# Nanobody mutations against a TfoX C-terminal domain-containing protein

The site on this TfoX C-terminal domain-containing protein poses a mixed chemical problem: its largely helical surface sets hydrophobic side chains among both acidic and basic ones. A binder must cover the nonpolar groups without stranding the nearby charges. All structures and all gains or losses in binding described here come from computation, with no experimental confirmation.

Target sequence: MSQLTNLPNIGKILEKQLNTVGIKTIEDLKEIGSKEAWLKIREIDDSACYNRLCGLEGAIQNIRWFDLSDKDKKDLKDFYQFCK

Starting nanobody: QVQLVESGGGLVQPRGSLRLSCAASGFIDHRYNNSWYRQAPGKEREMVSTIFSFTHYVNYSDSVKGRFTISRDNAKNTVYLHMNSLKPEDTAVYYCNADGFGGNPWGQGTQVTVSS

Co-folded model of the target and the binder:
């Protein structure tokens, strides 16, 4: 059984939110992608922030969020600003 | 690699309508997301609309909300931006972008000009 908390950036609180919105495995998270996962979490937690979005993408890439490339951070920031 | 081609731009009068198309070609083996951007002369590129293929979420900038509609035809790998009630401030080069492929490819842009 793959637990989301084994991924970088994902703690127990975020795992619970992901599970609540139907994302239970790394495969589920990779299929939906960081942006759509973040949108689903925002539906149940309107305080979802940019750092959480970066954390989700880092988890998909299996890296710490602050190790995301500048291109990826810019892309996520643009999306966050557009949707907040 | 996936390539995008925008089309449907042109010269249109105020309050007119246009439909932009963004056709994707190449090896497409999974779902992907699309955004429309625009860039007016002397201005920064801005996001206009986004459509997500997994959740079907759509969003619009405040400046176009209620006037523009984004849609996707998965059979044709084509995304449309239907623009109604066009205004001179909508004049720009419109670009589409795909998210979910390496490099996040962009199209070459299509010019929309709204004049009286």
């Amino acid at each position: 059984m793959s637990q989301l908390t084994n991924l970088p950036n994902i703690g127990k609180i975020l795992e619970k939110q992901l599970n609540t919105v139907g994302i239970k495995t790394i495969e589920d998270l990779k299929e939906i992608g960081s942006k759509e996962a973040w949108l689903k979490i925002r539906e149940i937690d309107d305080s979802a922030c940019y750092n959480r979005l970066c954390g989700l993408e880092g988890a998909i890439q299996n890296i710490r969020w602050f190790d995301l490339s500048d291109k990826d951070k810019k892309d996520l920031k643009d999306f966050y600003q557009f949707c907040k | 690699q996936v390539q995008l081609v925008e089309s449907g731009g042109g010269l249109v009068q105020p309050r007119g309508s246009l439909r932009l198309s963004c056709a994707a070609s190449g090896f497409i083996d999974h779902r992907y997301n699309n955004s429309w951007y625009r860039q007016a002369p002397g201005k920064e590129r801005e996001m206009v609309s986004t459509i997500f293929s997994f959740t079907h979420y759509v969003n619009y900038s405040d400046s176009v909300k209620g006037r523009f509609t984004i849609s996707r035809d998965n059979a044709k790998n084509t995304v449309y931006l239907h623009m109604n009630s066009l205004k001179p401030e909508d004049t720009a080069v419109y670009y589409c972008n795909a998210d979910g492929f390496g490099g996040n490819p962009w199209g070459q842009g299509t010019q929309v000009t709204v004049s009286s």

Numbering runs sequentially along each chain and follows no antibody scheme. Initially, the binder's CDR2 loop lies across target Ile32, Glu36, Leu39, Phe79 and Phe82, while CDR3 reaches target Lys35. Each round mutates the running best, at first the starting nanobody, and is compared with it.

## Round 1: Asn33His/Phe52Tyr

Asn33His/Phe52Tyr is predicted to be deleterious. In CDR2, Phe52 rests against target Lys35, Glu36, Leu39 and Phe79, while Asn33 in CDR1 only grazes target Glu36. The variant cannot be placed reliably, but the added hydroxyl may suit this partly nonpolar patch poorly.

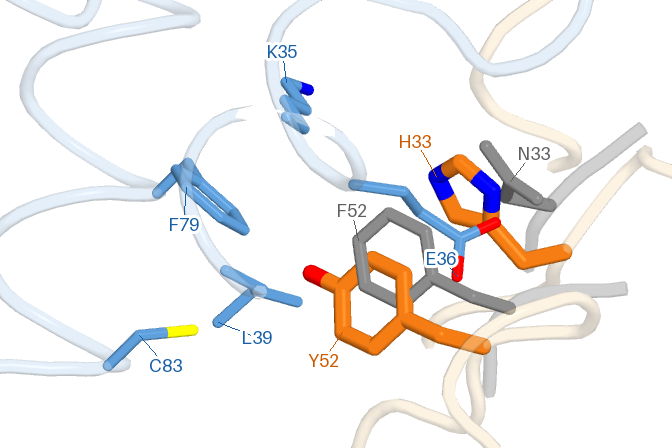
Phe52Tyr/Asn33His near target Lys35, Glu36, Leu39 and Phe79, with old side chains gray, new ones orange and target residues blue. Here and below, any dashes link polar atoms that lie close in one sampled model; the text goes by what most predictions agree on, which may be fewer bonds.

## Round 2: Thr50Ser/Tyr57Arg

Thr50Ser/Tyr57Arg, both in CDR2, also has a deleterious predicted effect. Thr50 brushes target Phe82 and Tyr57 covers target Leu39. No dependable binding mode emerges; losing a methyl group and an aromatic ring plausibly weakens the hydrophobic cover.

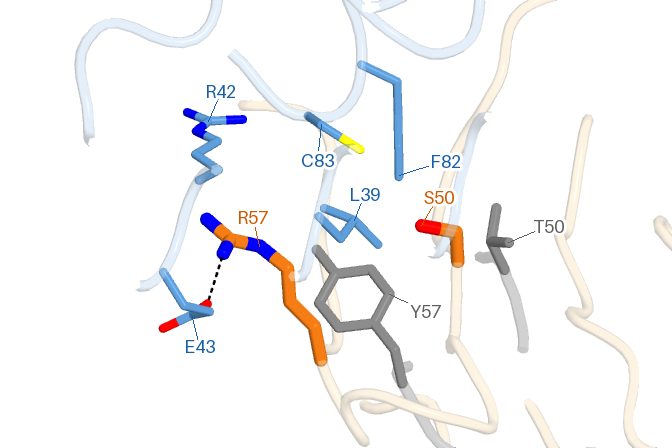
Tyr57Arg/Thr50Ser beside target Leu39, Arg42 and Phe82.

## Round 3: Asp99Glu/Gly103Tyr

The CDR3 pair Asp99Glu/Gly103Tyr is predicted to be deleterious. Asp99 forms a salt bridge with target Lys35, and Gly103 lightly touches target Lys71. Glutamate keeps the charge, so its extra length or the tyrosine's bulk may be responsible, but the modelled complex is too uncertain to tell.

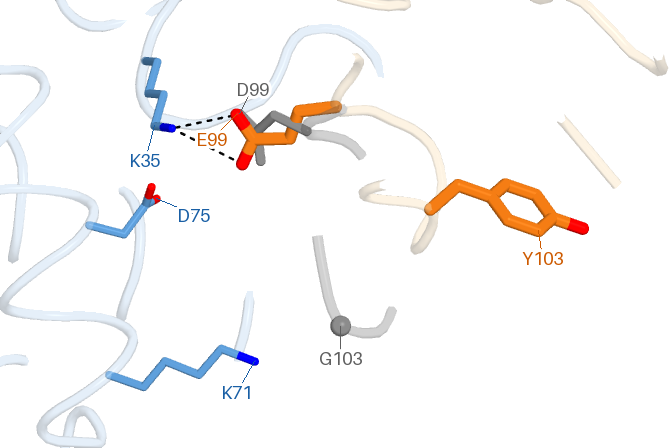
Asp99Glu/Gly103Tyr with target Lys35, Lys71 and Asp75.

## Round 4: Phe52Tyr/Asp99Trp

For Phe52Tyr/Asp99Trp, the prediction is again deleterious. Tryptophan cannot supply the charge that pairs Asp99 with target Lys35, and tyrosine brings a hydroxyl toward target Leu39 and Phe79. Either could matter, and the variant's placement is unresolved.

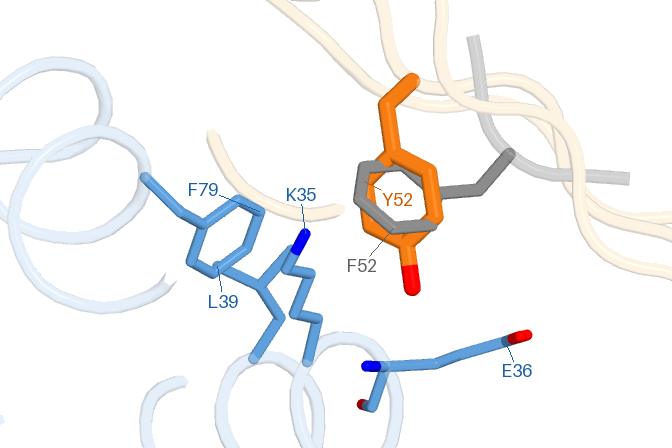
Phe52Tyr among target Lys35, Glu36, Leu39 and Phe79.

## Round 5: Phe52Met/Asn59Met

Phe52Met/Asn59Met is predicted to be beneficial and becomes the running best. Met52 gives up contact with target Lys35 but keeps Glu36, Leu39 and Phe79. Also in CDR2, Met59 trades a hydrogen bond to the target Phe82 backbone for broader contact with target Phe79, Phe82 and Cys83. Flexible nonpolar chains may fit this surface well, although their contributions cannot be separated.

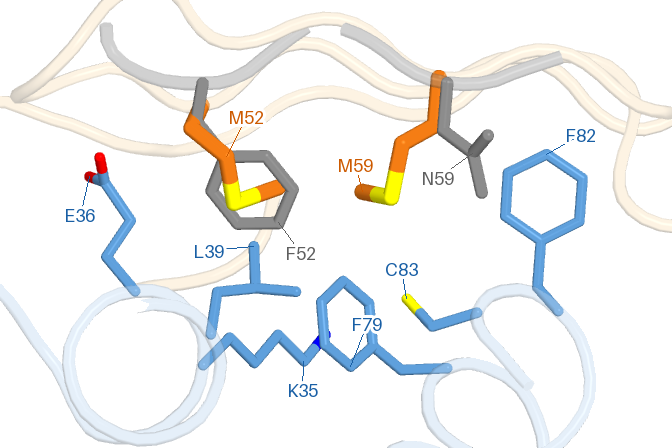
Phe52Met/Asn59Met against target Leu39, Phe79, Phe82 and Cys83.

## Round 6: Asn33Ile/Met52Lys

Asn33Ile/Met52Lys is predicted to be strongly deleterious. Asn33 makes only glancing contact with target Lys35 and Glu36, whereas Met52 sits on target Leu39 and Phe79. Burying a charge there is probably costly, though no reliable structure supports this.

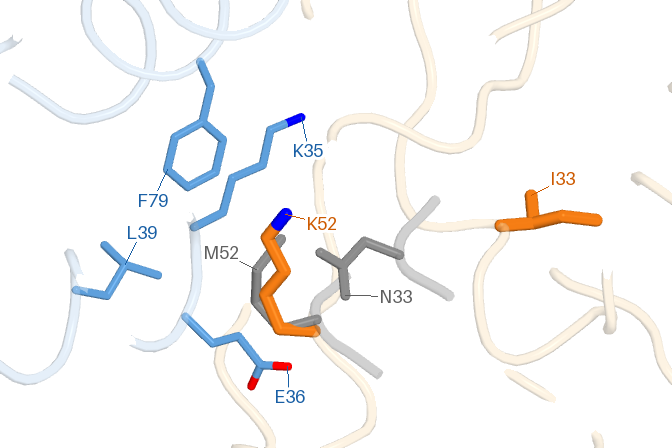
Met52Lys/Asn33Ile, laid onto the earlier design's pose, near target Glu36, Leu39 and Phe79.

## Round 7: Phe54Pro/Gly103Asp

With Phe54Pro/Gly103Asp, the predicted effect is strongly deleterious. Phe54 in CDR2 lies against target Glu31 and Ile32, and its backbone hydrogen-bonds to target Glu36. Proline lacks an amide hydrogen and could disrupt that bond, while Asp103 adds charge near target Lys71. The variant's position remains uncertain.

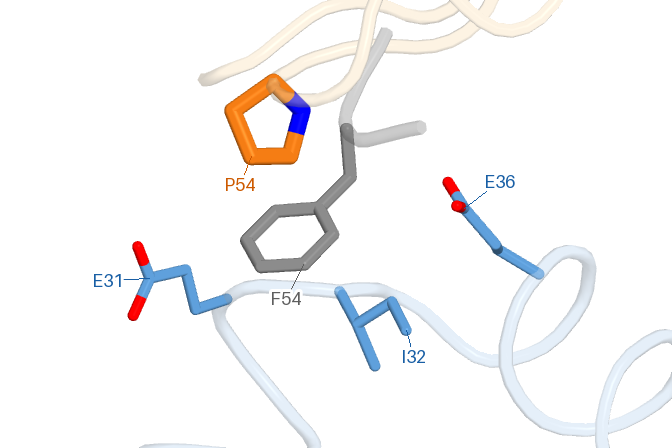
Phe54Pro beside target Glu31, Ile32 and Glu36.

## Round 8: Asn33Tyr/Phe54Tyr

Asn33Tyr/Phe54Tyr is predicted to be deleterious. It puts a large ring where Asn33 skims target Lys35 and Glu36, and adds a hydroxyl to the ring covering target Ile32. Crowding or added polarity could be the cause, but the new contacts cannot be established.

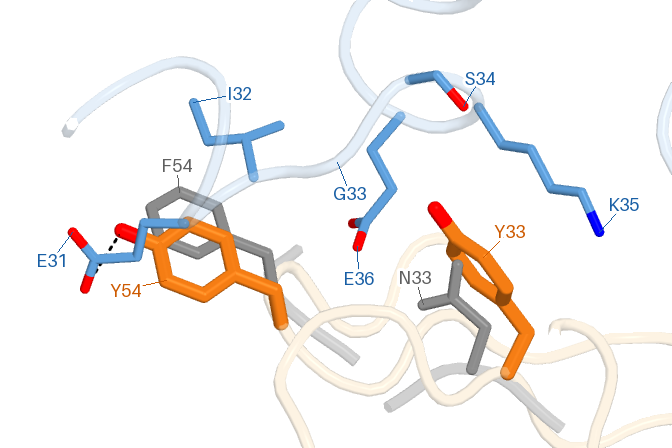
Phe54Tyr/Asn33Tyr along target Glu31, Ile32, Lys35 and Glu36.

## Round 9: Gly100Arg/Phe101Leu

Gly100Arg/Phe101Leu is predicted to be strongly beneficial and is carried forward. Neither original CDR3 residue touches the target consistently. Arg100 now hydrogen-bonds to the target Lys30 backbone, while Leu101 still has no stable partner. Elsewhere, binder Arg31 meets target Glu31, and framework Tyr37 hydrogen-bonds to target Asp78. Arginine's long reach and donor groups suit exposed backbone carbonyls, though an indirect contribution from leucine remains possible.

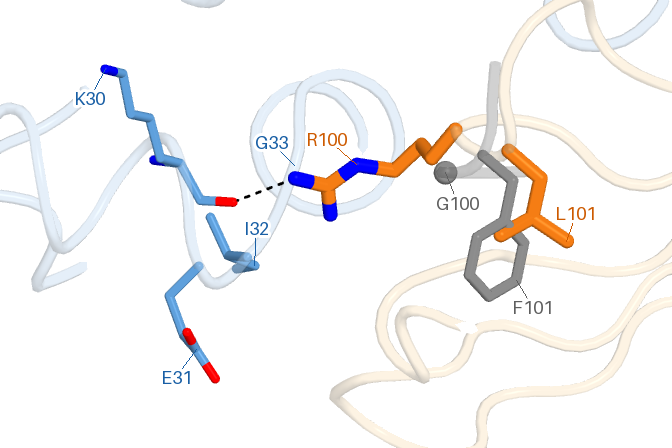
Gly100Arg/Phe101Leu near target Lys30, Glu31 and Ile32.

## Round 10: Asn33Ser/Met52Asp

A strongly deleterious effect is predicted for Asn33Ser/Met52Asp, which yields no trustworthy complex. Serine shortens a peripheral side chain, while aspartate replaces Met52's contact with target Leu39 and Phe79 with a negative charge beside target Glu36. Together with round 6, this suggests that position 52 accommodates neither charge.

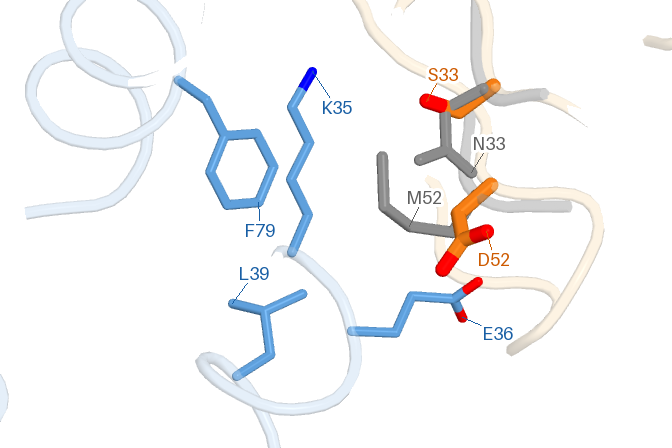
Met52Asp/Asn33Ser, overlaid on the earlier design's pose, with target Glu36, Leu39 and Phe79.

## Round 11: Thr55Gly/Asp99Asn

Thr55Gly/Asp99Asn is predicted to be strongly deleterious. Thr55 in CDR2 hydrogen-bonds to target Glu36 through both backbone and side chain, and Asp99 pairs with target Lys35. Neither replacement holds a lasting contact. The binder shifts, bringing its Tyr57 to target Glu43 and its framework away from target Asp78, which suggests that these polar links help fix its orientation.

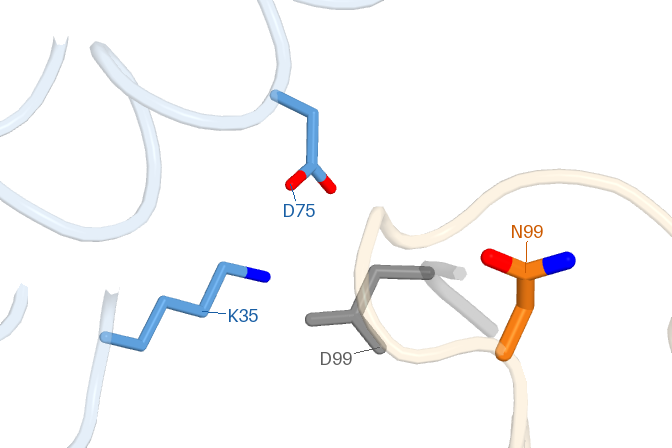
Asp99Asn near target Lys35 and Asp75.

## Round 12: Thr50Lys/Phe54Ser

The prediction for Thr50Lys/Phe54Ser is strongly deleterious. Where Thr50 rests on target Phe82, Lys50 touches target Phe79 and approaches the like charge of target Lys35. Ser54 hydrogen-bonds to target Glu36 but leaves Glu31 and Ile32 uncovered, and binder Arg31 loses its salt bridge to target Glu31. Repulsion and lost packing may both contribute.

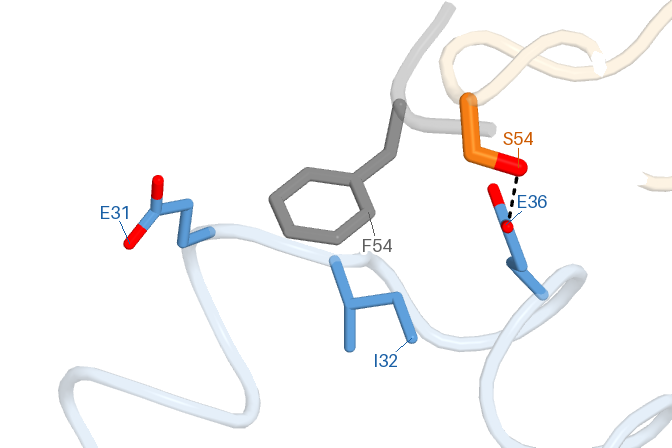
Phe54Ser with target Glu31, Ile32 and Glu36.

## Round 13: Phe54Ser/Gly103Gln

Phe54Ser/Gly103Gln is likewise predicted to be strongly deleterious. Ser54 keeps the backbone bond to target Glu36 and adds a side-chain bond, but again abandons target Ile32. Gln103 finds no regular partner, and binder Tyr37 separates from target Asp78. The extra hydrogen bond apparently cannot offset these losses.

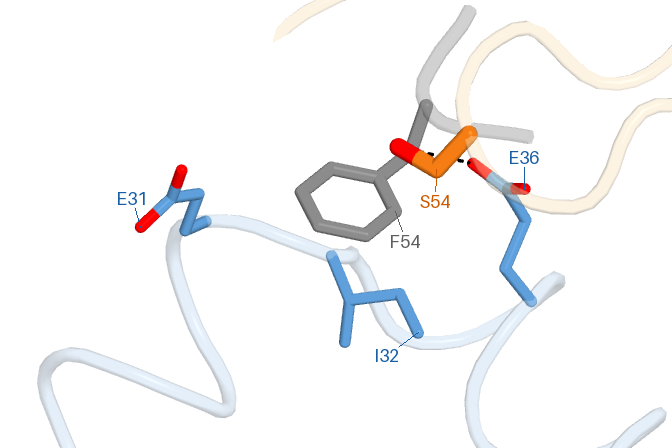
Phe54Ser facing target Glu31, Ile32 and Glu36.

## Round 14: Asn33Lys/Asn104Arg

Asn33Lys/Asn104Arg has a strongly deleterious predicted effect. Lysine adds positive charge near target Lys35, and arginine replaces a CDR3 asparagine that hydrogen-bonds to target Asp72. Repulsion or excess length is conceivable, but the variant cannot be positioned with confidence.

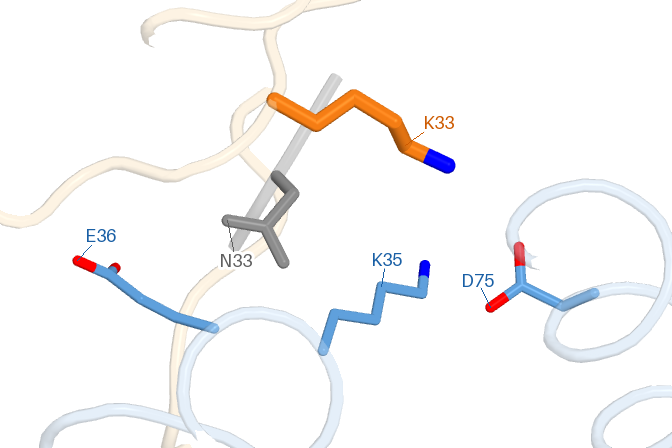
Asn33Lys near target Lys35, Glu36 and Asp75.

## Round 15: Asp99Pro/Gly103Pro

Asp99Pro/Gly103Pro is predicted to be strongly deleterious. Pro99 touches target Asp75 and removes the like-charge pairing there, but forfeits the salt bridge to target Lys35. Pro103, like glycine, only grazes target Lys71, and binder Asn104 loses its bond to target Asp72. The prolines may also constrain CDR3 unfavorably.

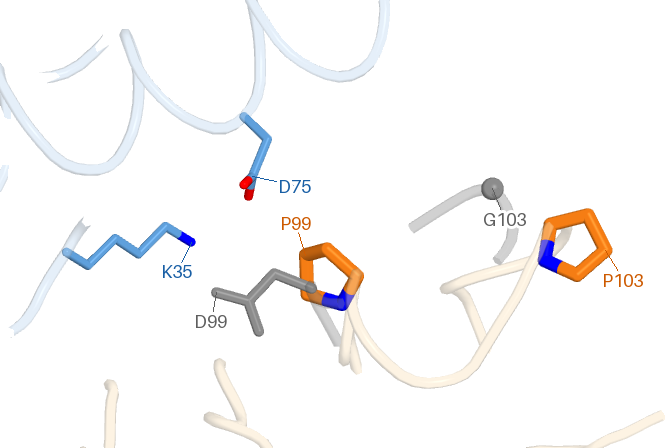
Asp99Pro/Gly103Pro with target Lys35 and Asp75.

## Round 16: Phe54Ile/Met59Asn

Phe54Ile/Met59Asn is predicted to be beneficial and becomes the running best. Ile54 exchanges contact with target Glu31 for packing against Glu36, retaining both target Ile32 and the backbone bond. Asn59 restores the hydrogen bond to the target Phe82 backbone, while binder Tyr57 takes over contact with target Cys83. Binder Arg100 gains a bond to the target Ile32 backbone, though Asn104 releases target Asp72. The compact isoleucine may allow closer seating. The reversion also hints that Met59 is dispensable to the gain in round 5.

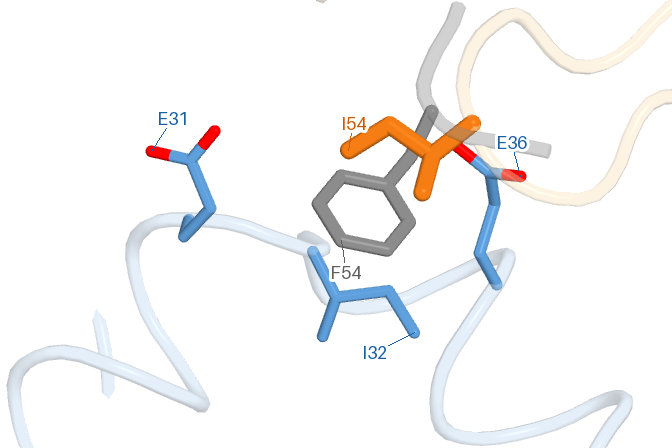
Phe54Ile against target Glu31, Ile32 and Glu36.

## Round 17: Ile54His/Gly103Tyr

For Ile54His/Gly103Tyr, the predicted outcome is strongly deleterious. His54 preserves the isoleucine's contacts and adds a hydrogen bond to target Glu36, so its contacts do not explain the result. Tyr103, however, loses the backbone bond that Gly103 now makes to target Lys71. Bonds from binder Arg100 to target Lys30 and binder Tyr37 to target Asp78 also disappear, suggesting a wider disturbance.

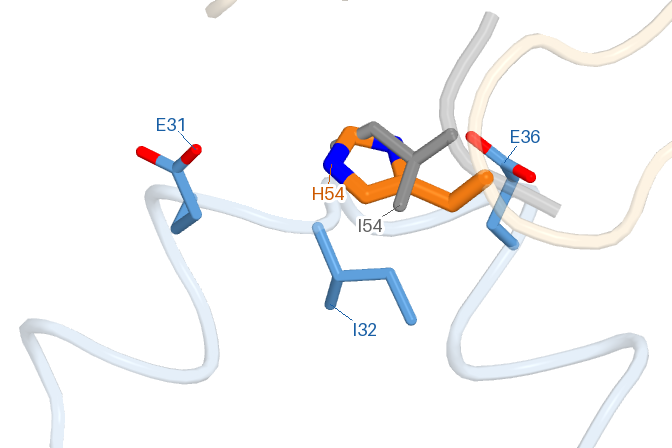
Ile54His beside target Glu31, Ile32 and Glu36.

## Round 18: Met52Phe/Arg100Thr

Met52Phe/Arg100Thr is predicted to be strongly deleterious. Phe52 keeps the methionine's partners and regains target Lys35, but the short Thr100 loses the arginine's hydrogen bonds to the backbone of target Lys30, Glu31 and Ile32. Binder Arg31 also loses its salt bridge. This supports a role for Arg100 without isolating it.

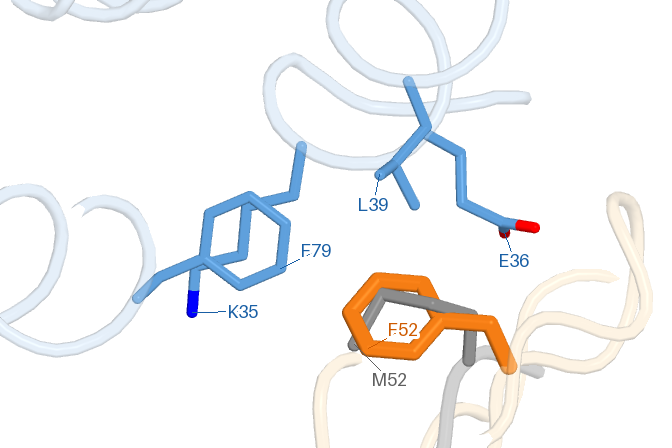
Met52Phe among target Lys35, Glu36, Leu39 and Phe79.

## Round 19: Ile54Met/Asn59Val

Ile54Met/Asn59Val is predicted to be deleterious. Met54 retains the isoleucine's contacts and adds target Glu31. Val59 touches target Phe82 and Cys83 but cannot make the asparagine's hydrogen bond, and binder Tyr57 trades target Cys83 for a bond to target Arg42. The lost bond at position 59 is a possible cause, although Met59 also lacks it in the round 5 gain.

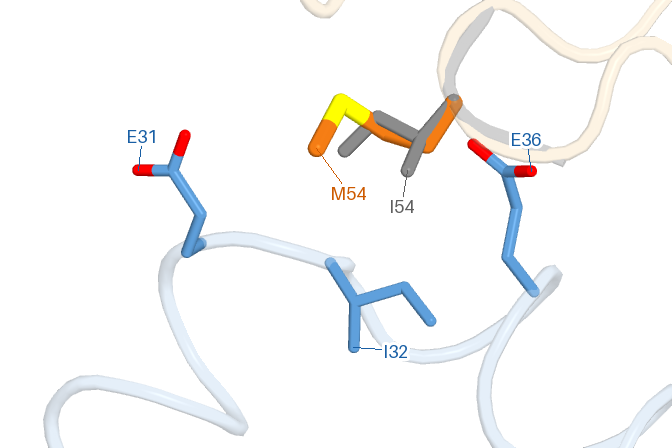
Ile54Met with target Glu31, Ile32 and Glu36.

## The resulting design

The best design overall comes from round 16 and differs from the start by Phe52Met/Phe54Ile/Gly100Arg/Phe101Leu. Its predicted binding is much better than that of the starting nanobody, and its interface is modelled with confidence.

Final sequence: QVQLVESGGGLVQPRGSLRLSCAASGFIDHRYNNSWYRQAPGKEREMVSTIMSITHYVNYSDSVKGRFTISRDNAKNTVYLHMNSLKPEDTAVYYCNADRLGGNPWGQGTQVTVSS

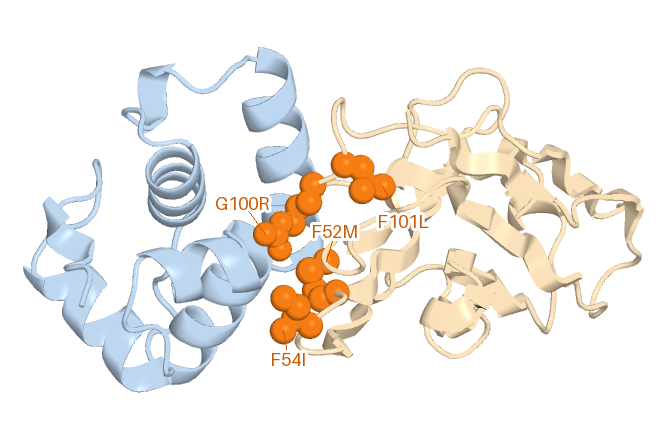
The whole final complex, with the target pale blue, the binder pale orange and side chains that differ from the start as orange spheres.

## What the target wants from a binder

The predictions favor a nonpolar center held by polar anchors, although paired mutations leave each individual preference an inference. In the binder's center, they favor flexible Met52 over target Leu39 and Phe79, compact Ile54 over target Ile32, and aromatic Tyr57 over target Leu39 and Cys83. Binder Met47, Thr50, Asn59 and Ser61 surround target Phe82, with Asn59 also bonding to its backbone.

Around this center, the binder's favored anchors are a hydroxyl at Thr55 for target Glu36, a short acid at Asp99 for target Lys35, and a long hydrogen-bond donor at Arg100 for the backbone of target Lys30 to Ile32. Binder Arg31 pairs with target Glu31, Tyr37 bonds to target Asp78, and Gly103 offers its backbone to target Lys71.

The predictions disfavor charge or tyrosine at binder position 52, polar residues or proline at 54, and lysine at 50. Every variant that replaces binder Asn33, Asp99 or Gly103 also fares worse. Above all, they argue against gaining a local contact at the expense of the polar anchors.